The target was the CRP-like protein Clp from Gammaproteobacteria.

Target sequence: MAAHRRHYPKNHTILHEGDAPDSLYLILEGSVSIIFEDEDGREMVLAYLNPGDFFGEMSLFPEMESRSAIARTRKPTVVSELGFQPFRELAHKYPDLMFVLGHQLAKRLRDTTRRAADLAFVDVAGRIARTLLTLTDDPGHEVVEGGRVVRISRQELARIVGCSREMAGRVLKSLEEDGIVQVKGRAILVPEDTRQSLGTEG

Starting minibinder sequence: GLEELIEEARRRAAREPPEVAIILIAAAQGYRISYDEIEADPGLSEEERRRRLRRAEEDYRRSFRRFLRENR

Folding the sequences together gives this model.
Amino acid sequence: MAAHRRHYPKNHTILHEGDAPDSLYLILEGSVSIIFEDEDGREMVLAYLNPGDFFGEMSLFPEMESRSAIARTRKPTVVSELGFQPFRELAHKYPDLMFVLGHQLAKRLRDTTRRAADLAFVDVAGRIARTLLTLTDDPGHEVVEGGRVVRISRQELARIVGCSREMAGRVLKSLEEDGIVQVKGRAILVPEDTRQSLGTEG
Amino acid sequence: GLEELIEEARRRAAREPPEVAIILIAAAQGYRISYDEIEADPGLSEEERRRRLRRAEEDYRRSFRRFLRENR
């Protein structure tokens, strides 16, 4: 059987980009980062895995065009490595293995989806804040006591920042609930202290 | 408790062949999943919750010993 216990030092790459591994790994001690590398060589951490977590599982589904993420140790790490076919035989004998693996994969999908949604909201919020600051400095704004008023629809704002009308609305609602702006129809009041905060925070 | 049984499985798995280590860890994680489901179920009385947790622990301990015996 292709079954091994492996010890790796910190910062060791177990799976390289483009590898076609035929083994599944189980972390017994230590920790592993799952990393995506883009075309420019920038690395993004997709997950941190800990004892009890599996990785290399895409090798179990050879019909999918599989591109290995990078798996790199975060500290001294011990894994059990088991070949693809021996694992299939083990899972046939102990079906709960596939349930446990599926549970881990579902959790990773949920966590990644949540992070992607959070990043999209934060990114749009930043672009909307910058757009509002720019518009309050233009000659056409209204100066009122305590701030400046910008008259712009959610649809116009969405076109400027490059998001959906629904997302622009959600961001504006969030900013209003936090007391950062005041919204009445197309009129958006940007208080003077908010303008200072947004300019400072980014 | 739960965390002690999970840690015991990891310590034992470190001394077993890779196939046995995988079975032991999967069993321990299956137990954790069941434990969490019982704890989170709002429809259980406290007495029924305690009974189901005891049963889950007993079933896990039985499976743990069986897996070690069958895979020596």

All structures and binding effects described here were computed rather than measured.

The first candidate carried P18I, in the binder's second helix, where the proline lay against target residues A3 and H4. The predicted effect on binding was strongly detrimental. The variant could not be placed reliably on the target, so no new contacts could be read. The compact, rigid proline may have shaped the start of the helix to fit beside the target strand. The starting design remained the template, the best design so far and the basis for the next edit.

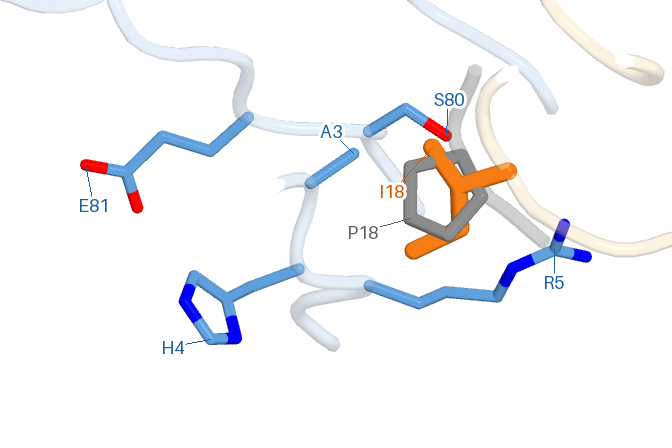
P18I near target A3, H4 and R5, with the old side chain in gray, the new one in orange and target residues in blue. Only one of the repeated predictions is pictured each time, with dashes for its possible hydrogen bonds; some don't hold up in repeat predictions, and the text doesn't count them.

The edit I23V shortened a second-helix side chain that touched target L90 and Y94. Against the template, the variant roughly tied on predicted affinity and was not kept. Valine reached the same partners, which suggested that isoleucine's extra carbon added little.

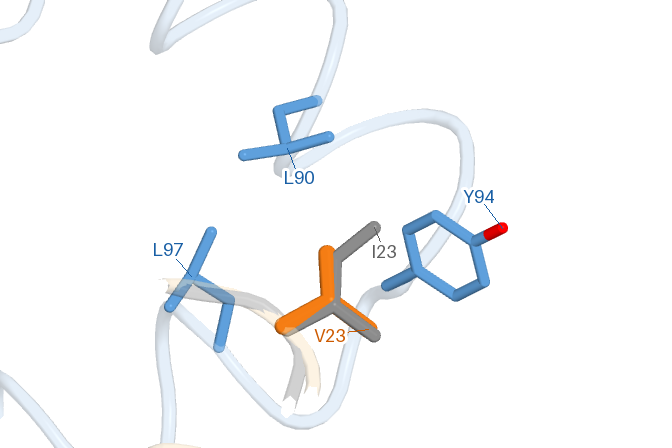
I23V beside target L90, Y94 and L97.

I23Y replaced the same isoleucine, next to target L90 and Y94, with an aromatic residue. According to the prediction, this made the binder worse at holding the target. No dependable model of the complex emerged. Since valine had been tolerated, tyrosine's bulk or its polar hydroxyl probably suited this hydrophobic patch poorly, and I23 stayed.

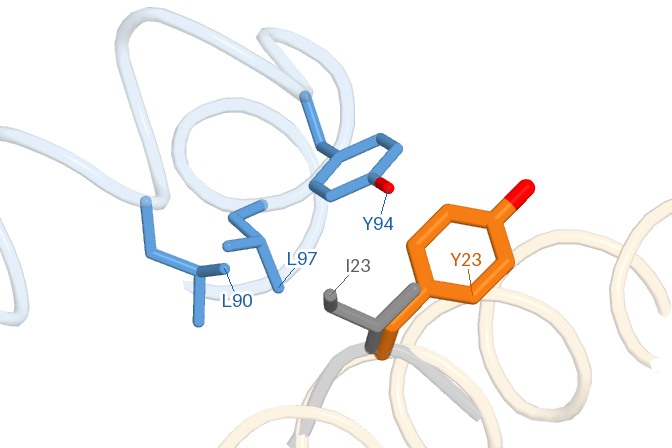
I23Y beside target L90, Y94 and L97.

I22F altered the neighboring binder position, where isoleucine sat among target L26, F54, L82, L90 and L97. In the model, the change seemed to help, and this candidate became the template. The ring retained target L26, F54 and L82 but exchanged L90 and L97 for L24, S80 and F87. Nearby, binder E19 shifted from target A3 to L90, and binder A26 met target V100. Phenylalanine may have fitted the strand side of this hydrophobic pocket better than isoleucine did.

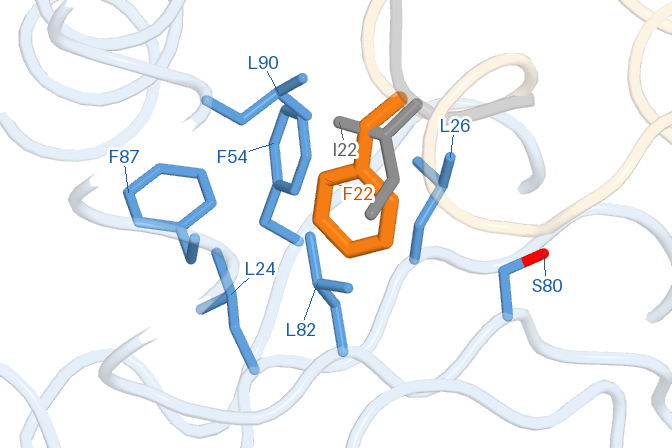
I22F among target L24, L26, F54, S80, L82 and F87.

F22L removed that ring from its place among target L24, L26, F54, S80, L82 and F87. The computed effect on binding was severely detrimental, and F22 was retained. The prediction gave no trustworthy bound arrangement, so contacts could not explain the loss. Hydrophobic character alone was apparently not enough here.

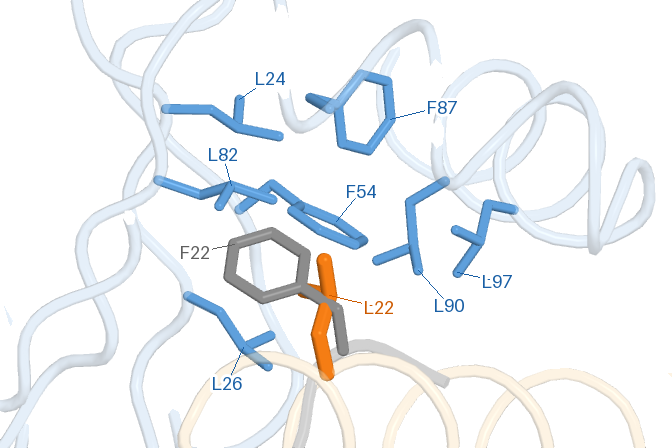
F22L among target L24, L26, F54, L82 and F87.

G30R added a long, positively charged side chain farther along the second helix, where glycine had only grazed target V100. Against the template, the variant won on predicted affinity by a wide margin and took its place. The arginine lay along target D96 and F99 and formed a salt bridge with D96, while binder A26 lost touch with V100. The gain likely came from pairing opposite charges and covering more surface, perhaps aided by arginine's greater tendency to form a helix.

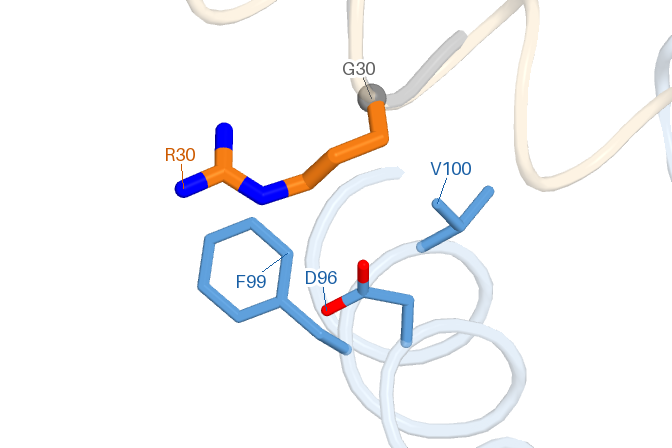
G30R beside target D96, F99 and V100.

R30Q put a neutral amide in place of the arginine that engaged target D96 and F99. According to the prediction, the binder became worse at holding the target, so R30 stayed. Glutamine still touched F99, and binder A26 regained target V100, but the link to D96 was gone. Because glutamine also suits helices, the comparison pointed to the salt bridge as part of arginine's advantage.

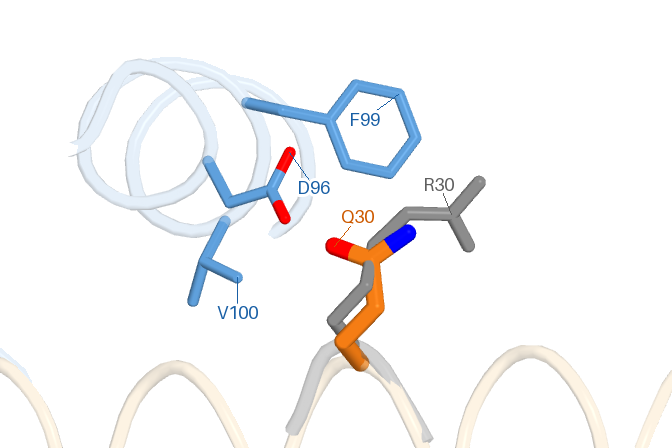
R30Q beside target D96, F99 and V100.

A14L enlarged a first-helix residue whose contact was a backbone hydrogen bond with target R5. The change seemed to help predicted binding and was carried into the template. Leucine preserved the bond and reached target L28 and V78, while binder A21 and I25 also settled against L28. The leucine probably extended the hydrophobic interface onto strand residues that alanine was too short to cover.

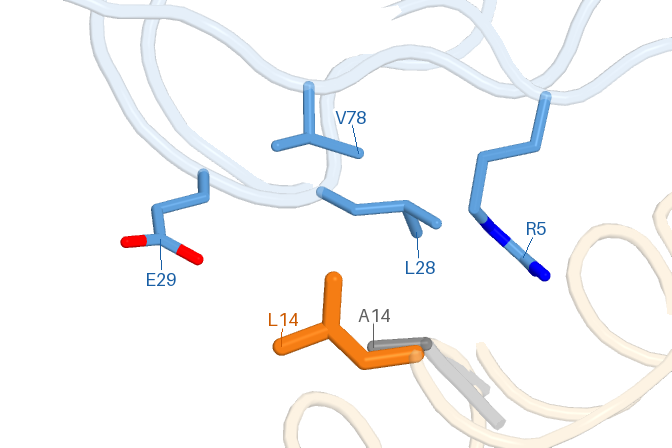
A14L near target R5, L28 and V78.

F22V placed a small, branched side chain where the ring contacted target L24, L26, F54, S80, L82 and F87. The predicted effect on binding was about neutral, leaving the template unchanged. Valine touched the same residues as the original isoleucine. Binder P18 gained contact with target R5 and a backbone hydrogen bond with S80, while binder I25 lost target L28. These adjustments may have offset the missing ring, but they did not explain why valine was tolerated when leucine, on an earlier template, was not.

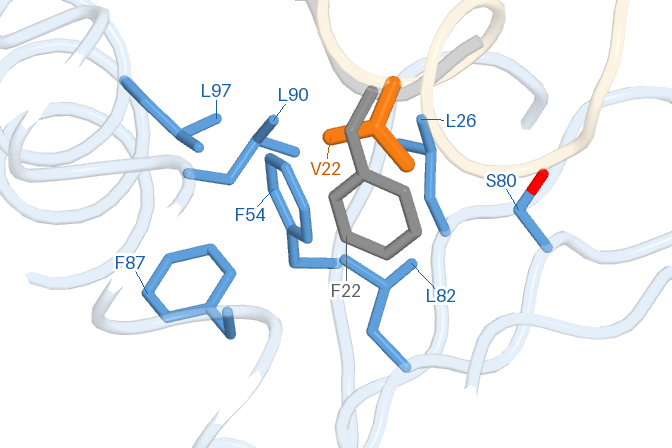
F22V among target L26, F54, L82, L90 and L97.

L14W introduced a much larger side chain where leucine covered target L28 and V78 and bonded through the backbone with R5. Against the template, the variant lost on predicted affinity and was set aside. Tryptophan kept those contacts and added target E29, which also formed a salt bridge with binder R10, and binder Q29 bonded to the backbone of target G52. However, binder A21 and I25 both parted from L28. The bulky ring may have loosened the neighboring packing at a cost the new contacts did not repay.

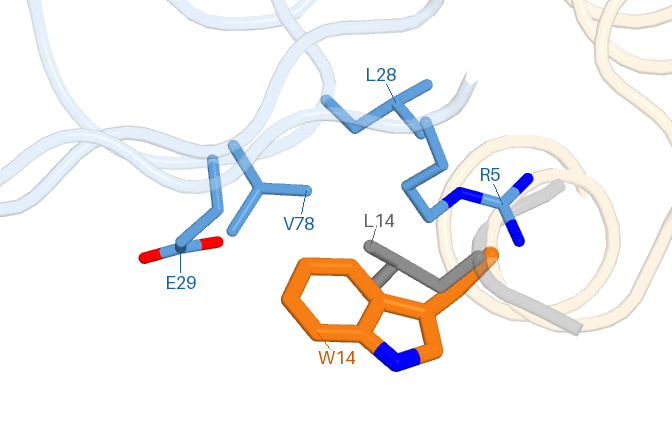
L14W near target R5, L28, E29 and V78.

A13F put an aromatic ring on a first-helix alanine that shared a backbone hydrogen bond with target R5. According to the prediction, it made the binder far worse at holding the target, and A13 was kept. Phenylalanine reached target L28, but binder positions 13 and 14 both lost their bonds with R5. Binder R10 also left target P51, and binder A21 left L28. Making room for the ring likely displaced the first helix.

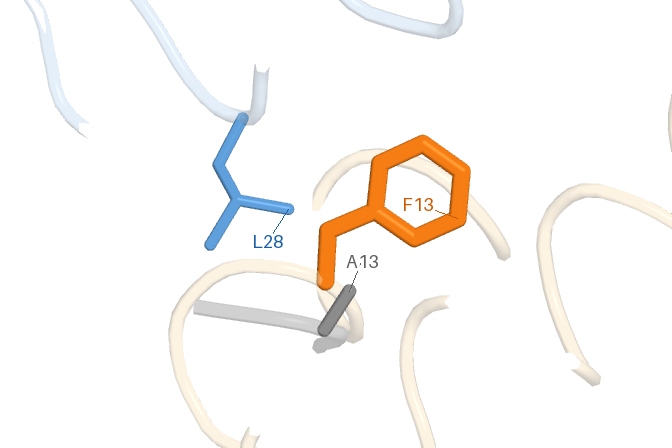
A13F beside target L28.

P18W exchanged the binder proline resting on target A3 and H4 for tryptophan. The change seemed to hurt modelled binding badly and was dropped. As with isoleucine at this position, the binder's placement was too uncertain to interpret. Both results were consistent with a need for proline's small size or its backbone constraint, without distinguishing between them.

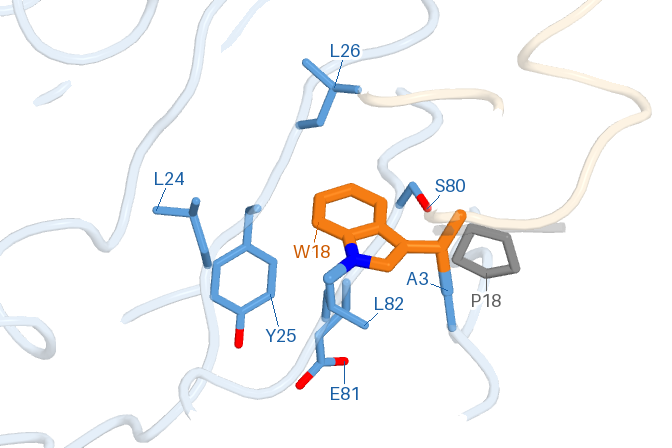
P18W near target A3, L24, Y25, L26, S80 and L82.

E16I made a binder loop residue hydrophobic where glutamate had a backbone hydrogen bond with target R5. The predicted effect on binding was detrimental, and the template kept E16. The bond survived, and binder P18 gained contacts with target R5 and S80. Yet binder A21 and I25 lost target L28, and binder E70 lost its hydrogen bond to target Y94. Isoleucine, which branches close to the backbone, may have altered the loop and shifted the helices.

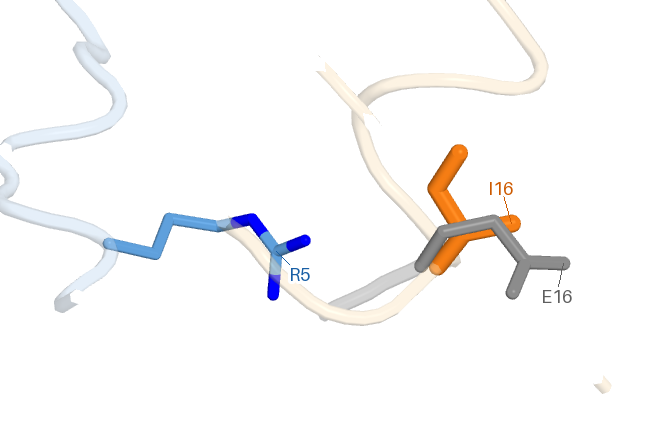
E16I beside target R5.

F22M substituted a flexible chain for the ring enclosed by target L24, L26, F54, S80, L82 and F87. The variant roughly tied with the template on computed affinity and did not replace it. Methionine gave up L24 and F54 but held the rest. As with valine, binder P18 gained target R5 and S80 while binder I25 lost target L28, so a similar small repositioning may have compensated.

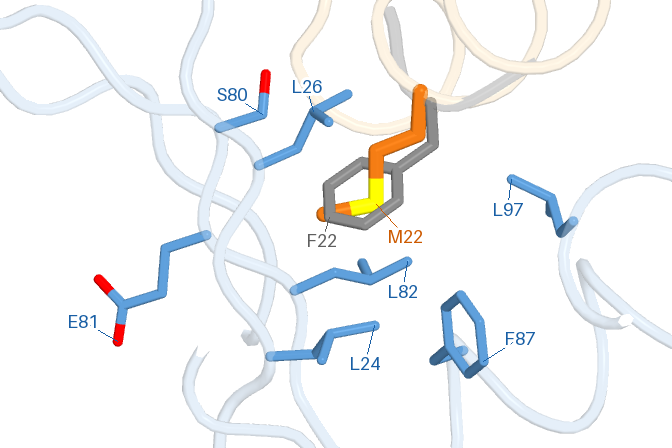
F22M among target L26, S80, L82 and F87.

A13Y placed tyrosine at the binder alanine that was hydrogen-bonded through the backbone to target R5. According to the prediction, the binder became much worse at holding the target, and the edit was discarded. Tyrosine touched target L28 but lacked the R5 bond. Binder R10, L14 and A21 lost target P51, V78 and L28, respectively. The resemblance to A13F suggested that ring size mattered more than the hydroxyl.

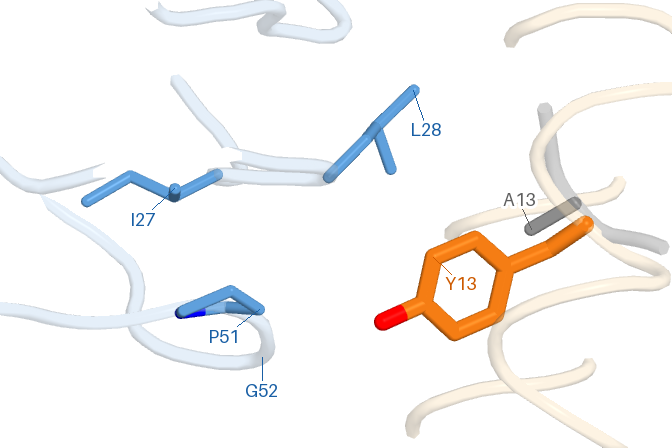
A13Y near target I27, L28, P51 and G52.

I25V trimmed a second-helix side chain lying across target L26, L28 and G52. The change seemed to do essentially nothing to predicted binding and was not adopted. Valine kept L26 and G52 but no longer reached L28, a contact that was apparently dispensable at this position.

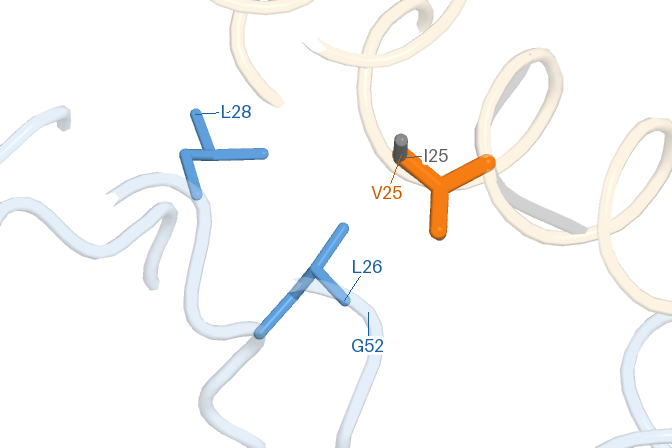
I25V beside target L26, L28 and G52.

The best design overall carried A14L/I22F/G30R. Its interface was modelled with confidence, and it was predicted to bind far better than the starting design.

Final sequence: GLEELIEEARRRALREPPEVAFILIAAAQRYRISYDEIEADPGLSEEERRRRLRRAEEDYRRSFRRFLRENR

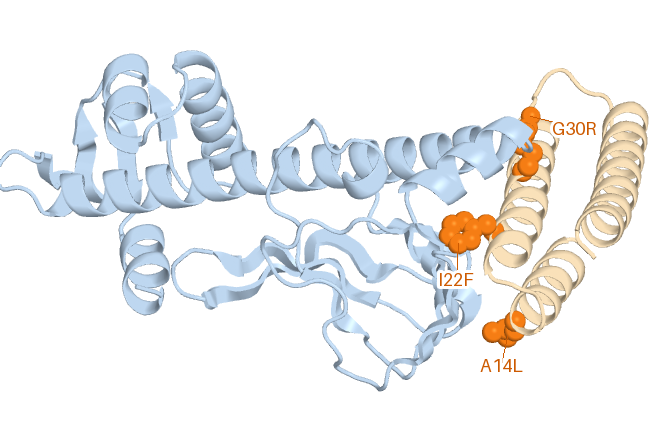
The final complex, with the target in pale blue, the binder in pale orange and the side chains changed by A14L/I22F/G30R as orange spheres.

For this target, the predictions favored a binder whose second helix laid hydrophobic side chains across the surface formed by target L26, F54, L82, L90 and L97. Binder position 22 occupied the main pocket, where phenylalanine improved on isoleucine and was roughly matched by valine and methionine in a later template. Isoleucine or valine served at positions 23 and 25. Farther along, the predictions favored arginine at 30, paired with target D96. At the other end they favored leucine at 14 over target L28 and V78, with alanine at 13, glutamate at 16 and proline at 18 beside the target strand from A3 to R5.

The choices predicted to weaken binding were aromatic rings at binder position 13, tryptophan at 14, isoleucine at 16, bulky replacements for P18, leucine at 22, tyrosine at 23, and glycine or glutamine at 30. Added size appeared useful where it reached uncovered target surface while leaving the surrounding contacts largely intact.